# Designing a minibinder against a Zf-HC2 domain-containing protein

A lone tyrosine is the only aromatic side chain at this binding site, a largely helical surface of aliphatic, polar and charged residues. The target is a Zf-HC2 domain-containing protein from Terriglobia, possibly one domain of the full protein.

Target sequence: MVTCKDFLRELGEYLDESTDPELRAELDRHINECPNCWVVLDTTKKTINIYKGLEAQPLPERLRARLMEAVAKKIGSASNGHDC

The starting binder has 78 residues and contacts the target through three helices: SSPERENKRMIAEINFIFHQSYRENGGRVSEDDIDELVDILEEWAKYAPKLVLKLLKFYKKEYGIVDKKYDRLIKRLQ

The predicted pose of the binder on its target:
Amino acid sequence: MVTCKDFLRELGEYLDESTDPELRAELDRHINECPNCWVVLDTTKKTINIYKGLEAQPLPERLRARLMEAVAKKIGSASNGHDC
Amino acid sequence: SSPERENKRMIAEINFIFHQSYRENGGRVSEDDIDELVDILEEWAKYAPKLVLKLLKFYKKEYGIVDKKYDRLIKRLQ
């Protein structure tokens, strides 16, 4: 079963339409069952359009790690990670 | 993975934190979450200031953010 953490991890490929078809079907099911992840998808589409035409930059591992930790805390505070 | 994919993942993760905070706190992003997100966005702005400025303005409008630290970062990047 796809979790909210799994969804966030895979969202980049999902939006690029490069996700494996069986995984994509699981992600689609998750979005249909999780209103939070649906809103995150919708908001991410909108925010990605904000930077179209700007060159993507590699980011330091420390920044990425800090953000991943903040996400994990939010998922943990939502009880068991099945609900976002 | 490509920088583009990494940036999309970062944006999705930030969106998740904003949205989760907004839901948990009755339709507002908590001061503690704003404080943490501003620190992250300020660091990101060292690499992509125009992108971060646009994101900050988007989130301010989307979530009705009124916060001194947040607004100071916007001002600094303009």
């Amino acid at each position: 079963m796809v979790t909210c953490k799994d969804f966030l991890r895979e969202l980049g490929e999902y939006l690029d339409e490069s996700t494996d078809p069986e995984l994509r079907a699981e992600l689609d099911r998750h979005i249909n069952e999780c209103p939070n992840c649906w809103v995150v998808l919708d908001t991410t589409k909108k925010t990605i359009n904000i930077y179209k035409g700007l060159e993507a930059q590699p980011l330091p591992e420390r920044l990425r790690a800090r953000l991943m930790e903040a996400v994990a805390k939010k998922i943990g505070s939502a009880s068991n990670g099945h609900d976002c | 993975s490509s920088p583009e994919r990494e940036n999309k993942r970062m944006i999705a993760e930030i969106n998740f934190i904003f949205h989760q905070s907004y839901r948990e706190n009755g339709g507002r992003v908590s001061e503690d979450d704003i404080d943490e997100l501003v620190d992250i966005l300020e660091e990101w702005a060292k690499y992509a200031p125009k992108l971060v400025l646009k994101l900050l303005k988007f989130y301010k409008k989307e979530y009705g953010i009124v916060d001194k630290k947040y607004d100071r970062l916007i001002k600094r990047l303009q």

All structures and binding effects here are model predictions, and experiments could tell a different story. Each step mutates the incumbent, the best design so far, and is compared with it. Mutations always refer to the binder.

## Step 1: E4W, E36M, W44Y, K54Y

What comes of mutating all three helices at once?

Predicted binding is about the same, and the starting design stays. W4 leaves target A56 for I48 and Y51, M36 settles against target A70, and Y54 trades target L54 for T47. Y44 keeps the tryptophan's partners. Lost hydrogen bonds, including binder N15's to target T47, may offset the new packing.

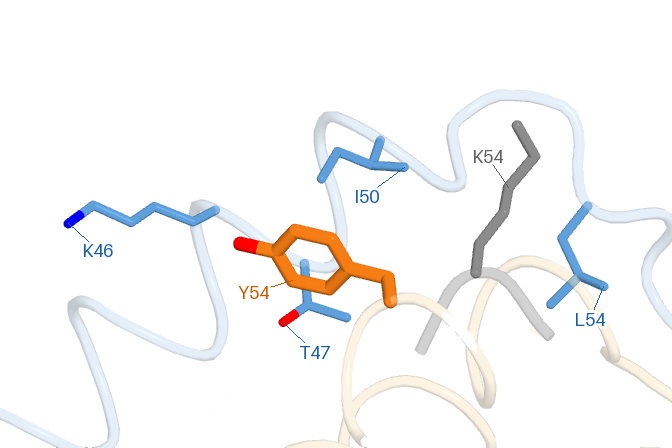
K54Y beside target T47, I50 and L54, with the old side chain gray, the new one orange and target residues blue. Dashes in these pictures mark polar contacts in a single prediction; the text goes by what most predictions agree on, which may be fewer bonds.

## Step 2: R5E, R23L, W44Y

How does the binder fare with two fewer arginines and a smaller ring on helix 2?

There is no clear change in predicted binding, so nothing is kept. E5 gives up the arginine's salt bridges to target E13 and D16, and L23 cannot hydrogen-bond to target N36. Y44 gains a hydrogen bond to target Q57's backbone. Either this compensates or the arginines contribute little.

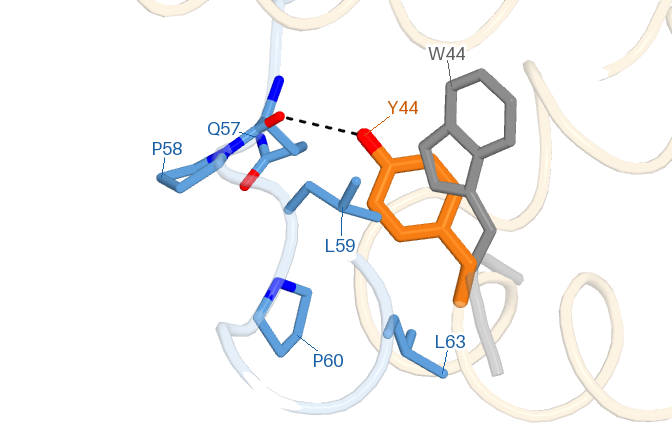
W44Y with target Q57, L59, P60 and L63.

## Step 3: K8R, R9Q, E13L, R23K

What happens when helix 1 swaps two basic residues and sheds two charges?

The design is predicted to bind about as well, and the incumbent stands. R8 preserves the salt bridge to target D16, and K23 the hydrogen bond to target N36. Q9 removes a positive charge near target R64, while L13 adds target L8 and M68 to its neighbors. The contacts do not explain why this seemingly suitable chemistry brings no gain.

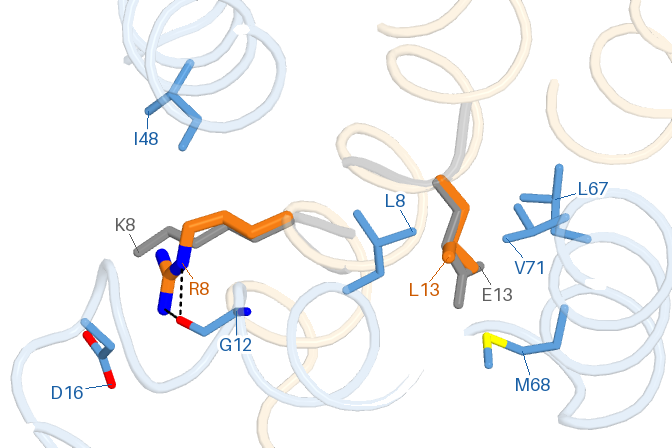
K8R and E13L with target L8, D16, I48, L67 and M68.

## Step 4: E4R, R5V, I17V, Y47F

What if an arginine moves one place along helix 1, while positions 17 and 47 are trimmed?

Predicted binding holds level, and the mutations are dropped. R4 takes over the salt bridge to target D16 that V5 cannot make, plausibly an even trade. V17 still touches target A70, V71 and K74, while F47 keeps target P60 but loses L59.

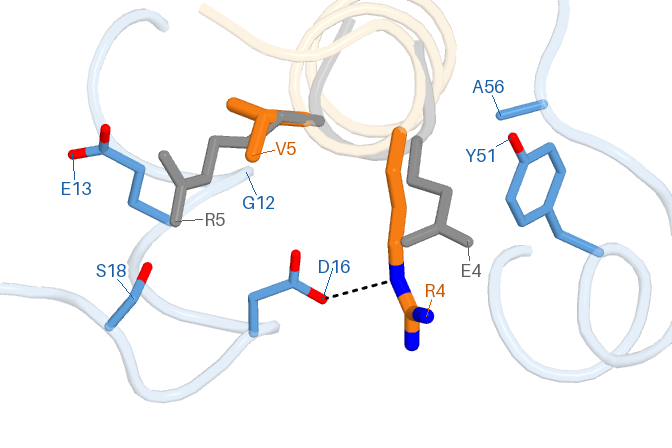
R5V and E4R with target G12, E13, D16 and A56.

## Step 5: P3A, I11S, A12I, E13Y

What follows from redistributing bulk along helix 1?

This design is predicted to bind better and becomes the incumbent, carrying all four mutations. Where alanine met only target L11, I12 also reaches L8 and T44. Y13 replaces a carboxylate beside target L67 and V71 and extends to L8 and M68. S11 adds a hydrogen bond to target Y51, while A3 loses target P58. Fuller coverage of hydrophobic surface is a likely reason, though no single mutation can be credited.

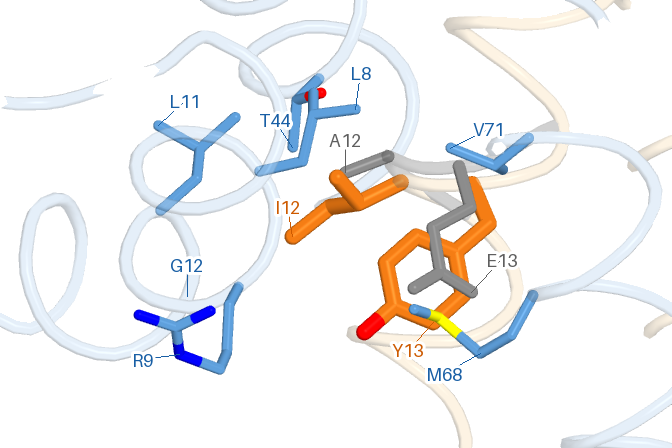
E13Y and A12I with target L8, L11, T44, M68 and V71.

## Step 6: F16Y, R23Y, E36Q, Y47F

What is the effect of reshuffling aromatics and neutralizing position 36?

Predicted binding is weaker, so the incumbent remains. Y16 slips from target V40 and V71 toward K74, Y23 loses the hydrogen bond to target N36, and F47 loses target L59. Q36 stays marginal. The losses may add up, but their shares cannot be separated.

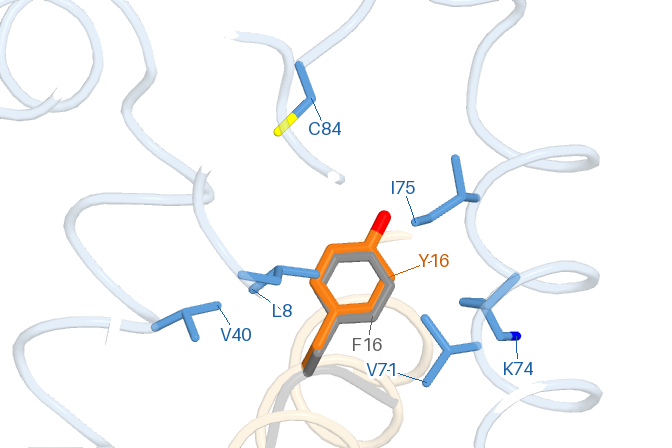
F16Y with target L8, V40, V71, K74 and I75.

## Step 7: L51M

Does it matter whether this helix 3 residue is leucine or methionine?

With methionine, the binder is predicted to bind far better, and L51M joins the incumbent. Both side chains touch target Y51 and L54, so their contacts alone do not explain the gain. A flexible, unbranched chain with a polarizable sulfur may fit the tyrosine ring more closely. Elsewhere, binder E6, K8 and A48 gain contact with target L59, I48 and Q57 respectively, although some other contacts disappear.

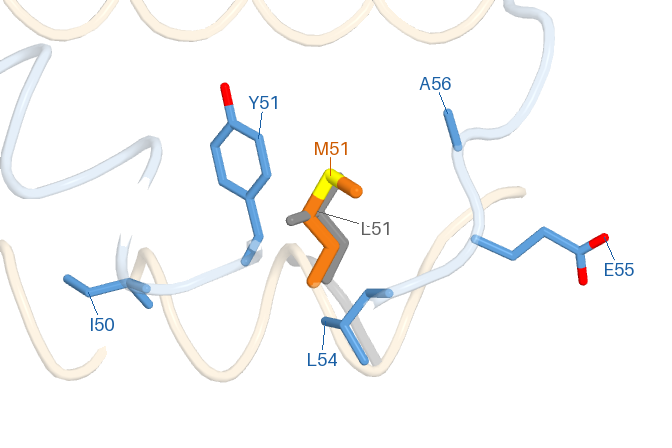
L51M with target I50, Y51 and L54.

## Step 8: I40D

What does an acid do in place of a helix 2 isoleucine?

It leaves predicted binding essentially unchanged and is not kept. Isoleucine rests against target R66 and L67, whereas D40 touches L63 and L67 and forms a salt bridge with R66. Binder D39 loses its own bridge to that arginine, so the interaction seems simply to move.

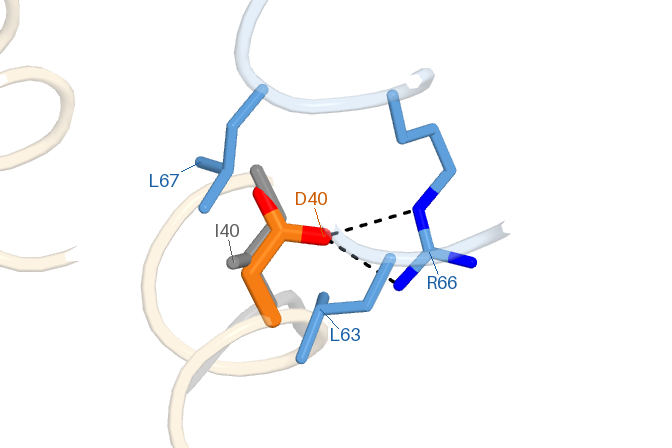
I40D with target L63, R66 and L67.

## Step 9: Y13H, Q20F, E24Q, M51F

How do three new rings and one less acid affect the design?

It is predicted to bind far worse and is discarded. H13 no longer reaches target L8, and Q24 forfeits the salt bridge to target K74. F20 moves from target C84 to K74 and A78. F51 adds target I50, though a rigid ring may fit less well than methionine. Any of these could contribute.

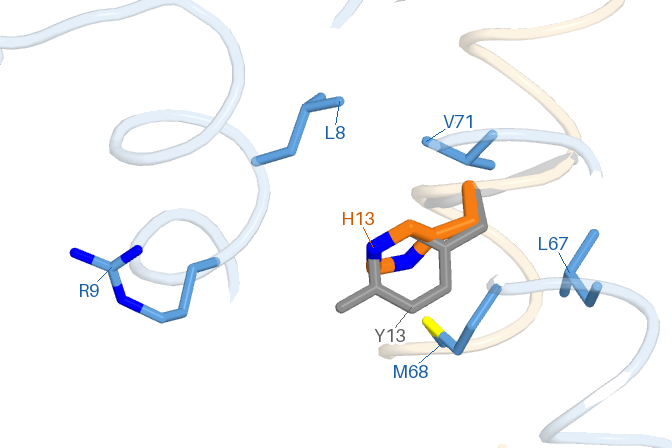
Y13H with target L8, L67, M68 and V71.

## Step 10: Q20W, D33K, F58D, Y63Q

What results from adding a tryptophan, reversing a charge and replacing two helix 3 aromatics?

Predicted binding is much weaker, and the incumbent stays. K33 turns a salt bridge with target K74 into a meeting of like charges. D58 retains only target I50 from the phenylalanine's patch of T43, K46, T47 and I50. These losses probably outweigh W20's broader contact with target N36, K74 and A78, and Q63's with target T43.

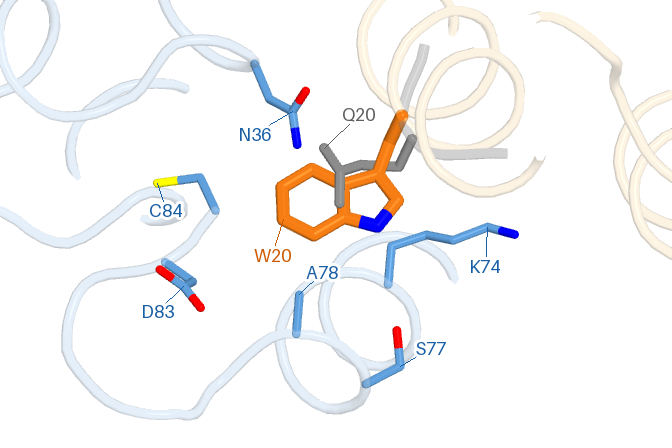
Q20W with target N36, K74, A78 and C84.

## Step 11: K8Y

What happens when a helix 1 lysine alone becomes tyrosine?

The mutant is predicted to bind far worse and is set aside. Y8 keeps target G12 and I48 and adds T44 and Y51, but loses the salt bridge to D16. Binder N15 also loses its hydrogen bond to target T47. Since arginine is tolerated here in step 3, the position appears to need positive charge or a slender chain more than extra contact.

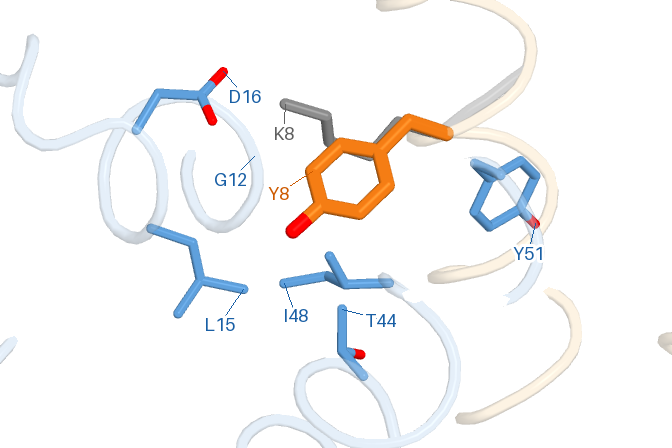
K8Y with target G12, D16, T44, I48 and Y51.

## Step 12: K8R, F16Y, K54L

How do two conservative swaps combine with a leucine on helix 3?

Predicted binding hardly moves, and none is adopted. R8 reproduces the lysine's contacts, including the bridge to target D16, which supports the reading of step 11. Y16 keeps the phenylalanine's partners and adds target K74. L54 holds target I50 but loses target L54.

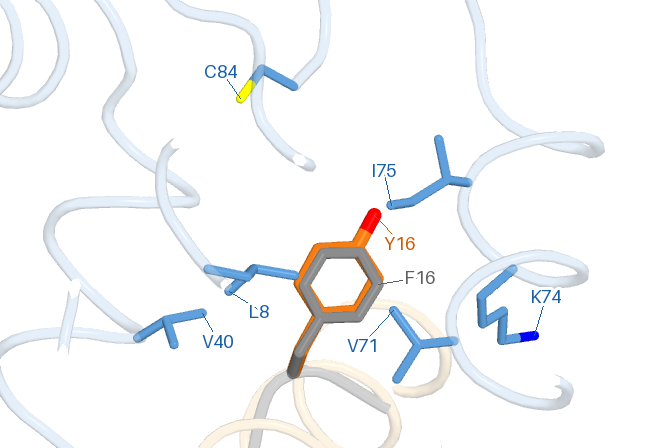
F16Y with target L8, V40, V71, K74 and I75.

## Step 13: N7H, R9Q, F16Y

What do histidine, glutamine and tyrosine do together on helix 1?

Predicted binding is stronger, and all three enter the incumbent. H7 keeps the asparagine's contact with target A56 and hydrogen bond to the Q57 backbone, and adds L59. Q9 hydrogen-bonds to target L8's backbone, where arginine made little contact. Y16 has the same partners as phenylalanine. R9Q and F16Y have both appeared without a gain, making H7 a plausible contributor, but it is never tested alone.

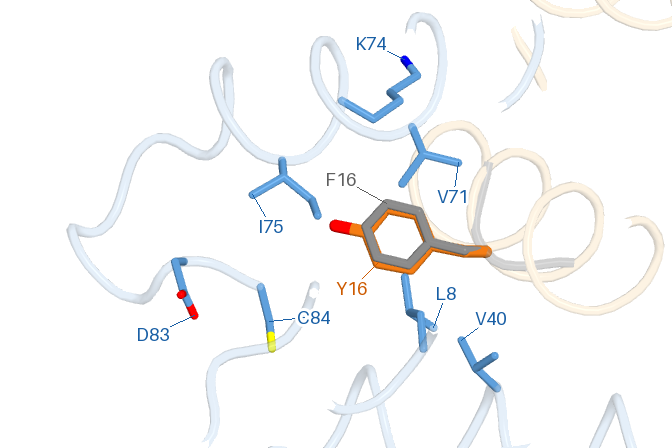
F16Y with target L8, V40, V71 and I75.

## Step 14: Q20H, R23Q, E36F, K50Q

What comes of removing three charges and adding a histidine?

The design is predicted to bind much as before, so the incumbent holds. H20 moves its hydrogen bond from target C84's backbone to K74's, and F36 gains target L67 and A70. In possible exchange, Q23 loses its bond to target N36, and binder E24 its bridge to target K74. Q50 remains peripheral.

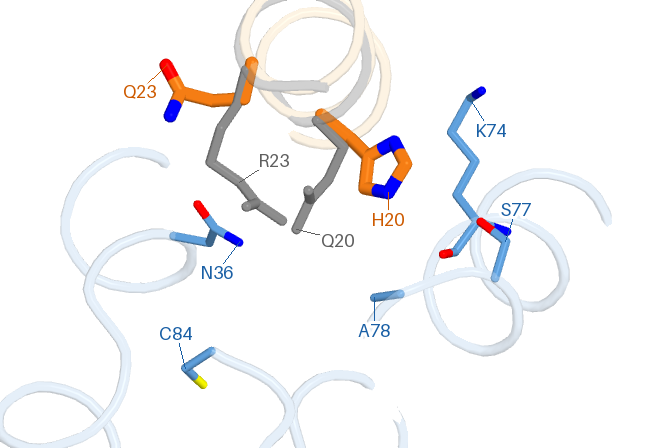
Q20H and R23Q with target N36, K74 and C84.

## Step 15: I12T, I17E, D33Y, E36R

What if two isoleucines turn polar and two helix 2 acids are replaced?

Predicted binding becomes far weaker, and the set is dropped. T12 loses target L8 and T44, and E17 loses target A70 and V71. Y33 abandons the salt bridge to target K74, while R36 puts positive charge near that lysine. Packing and charge pairing probably both suffer.

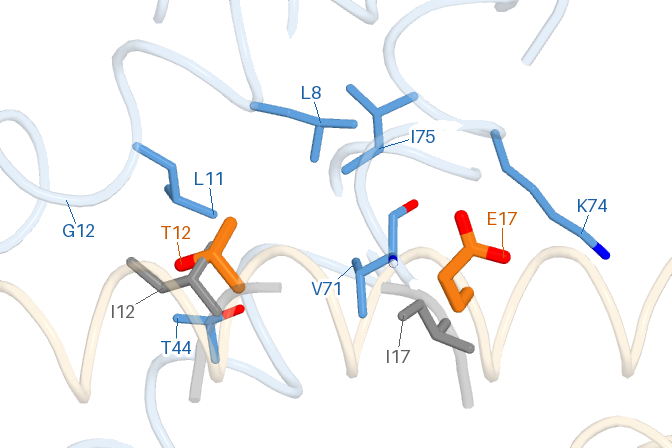
I12T and I17E with target L8, L11, T44, V71 and K74.

## Step 16: E6D, D39N, K54L, F58L

How does the binder respond to a shorter acid, an amide and two leucines?

It is predicted to bind much worse, leaving the incumbent in place. L58 loses target T43 and I50, and binder N15 loses its bond to target T47. D6 gains a bridge to target R64, N39 stays marginal, and L54 behaves as in the neutral step 12. Removing the ring at 58 is the leading suspect.

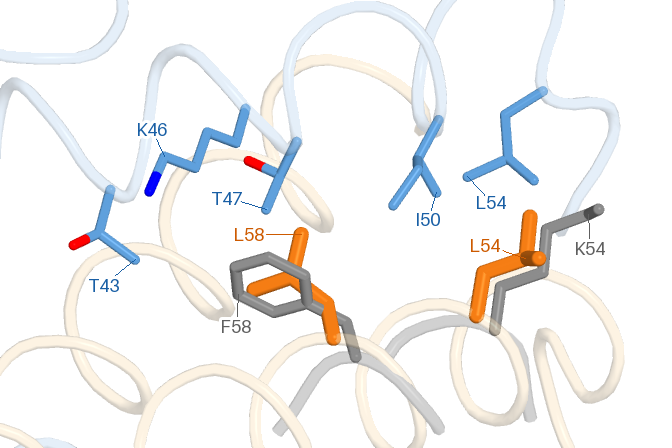
F58L and K54L with target T43, K46, T47, I50 and L54.

## Step 17: A3Y, I14M, E36W, I40F

What is the effect of three more aromatics and a methionine?

Predicted binding is weaker, and nothing carries forward. Y3 meets target P58, M14 keeps target L67, W36 gains target L67 and A70, and F40 extends from target R66 to L63 and L67. Crowding around L67 might shift the binder, whose F58 loses target I50, but the contacts give no firm explanation.

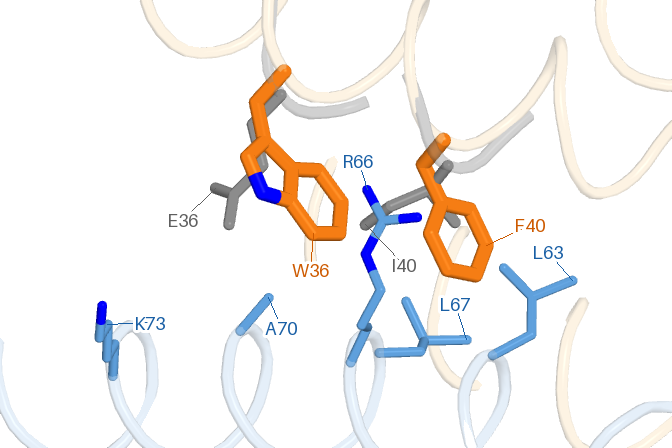
I40F and E36W with target L63, R66, L67 and A70.

## Step 18: Y13L, L55T, F58V

What happens when three interface side chains shrink?

The result is predicted to bind far worse and is not kept. L13 loses target L8. T55 exchanges packing against target T47 and Y51 for a hydrogen bond to Y51, and V58 only grazes target T47 and I50. Helix 3 appears to lose much of its grip.

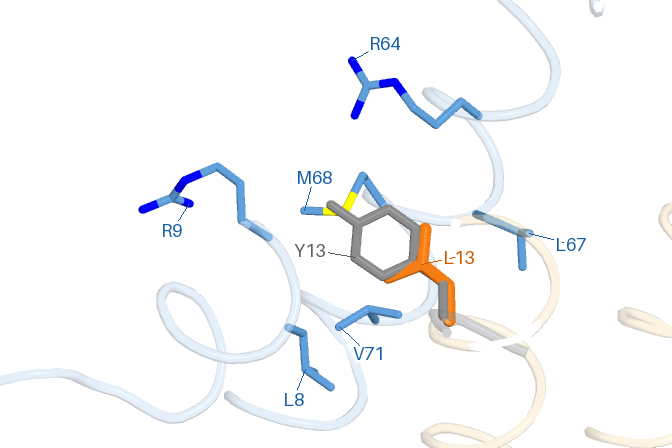
Y13L with target L8, L67, M68 and V71.

## Step 19: Y13L

What does this helix 1 mutation do by itself?

Predicted binding is about the same, and the incumbent keeps its tyrosine. L13 again loses target L8 while retaining L67, M68 and V71, so a ring seems unnecessary here. That points to L55T and F58V, singly or together, as the likely source of the loss in step 18.

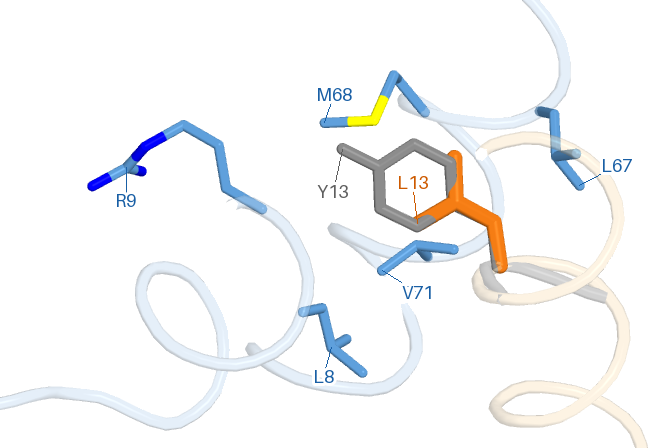
Y13L with target L8, L67, M68 and V71.

## The best design

The step 13 design is the overall best and is predicted to bind far better than the start, with a confidently modelled interface. It carries P3A, N7H, R9Q, I11S, A12I, E13Y, F16Y and L51M.

Final sequence: SSAEREHKQMSIYINYIFHQSYRENGGRVSEDDIDELVDILEEWAKYAPKMVLKLLKFYKKEYGIVDKKYDRLIKRLQ

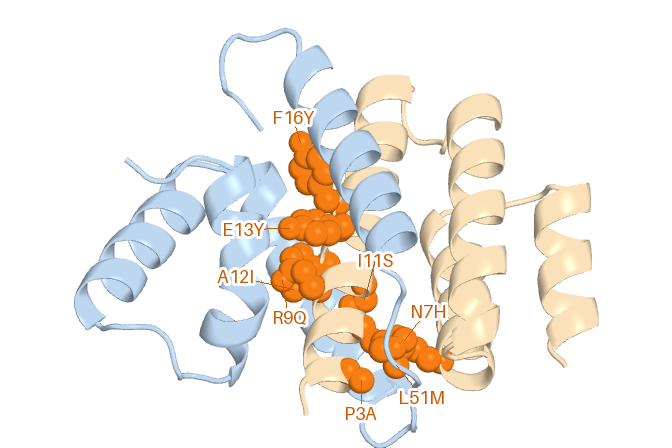
The final complex, with the target pale blue, the binder pale orange and side chains that differ from the start as orange spheres.

## What this target wants

The predictions favor a hydrophobic face on helix 1: isoleucine at binder position 12 against target L8 and L11, tyrosine or leucine at 13 against target L67, M68 and V71, phenylalanine or tyrosine at 16, and an aliphatic residue at 17. Position 8 suits lysine or arginine, paired with target D16. H7, Q9 and S11 supply hydrogen bonds, though their individual value is untested.

On helix 3, the clearest preference is methionine at 51 against target Y51. The predictions also favor keeping F58 over target T43, T47 and I50, since every design replacing it is predicted to bind far worse, albeit always alongside other mutations.

They argue against tyrosine at 8 and, less directly, against polar residues at 12 and 17, positive charge near target K74 in place of the binder's acids, and several bulky side chains crowded around target L67.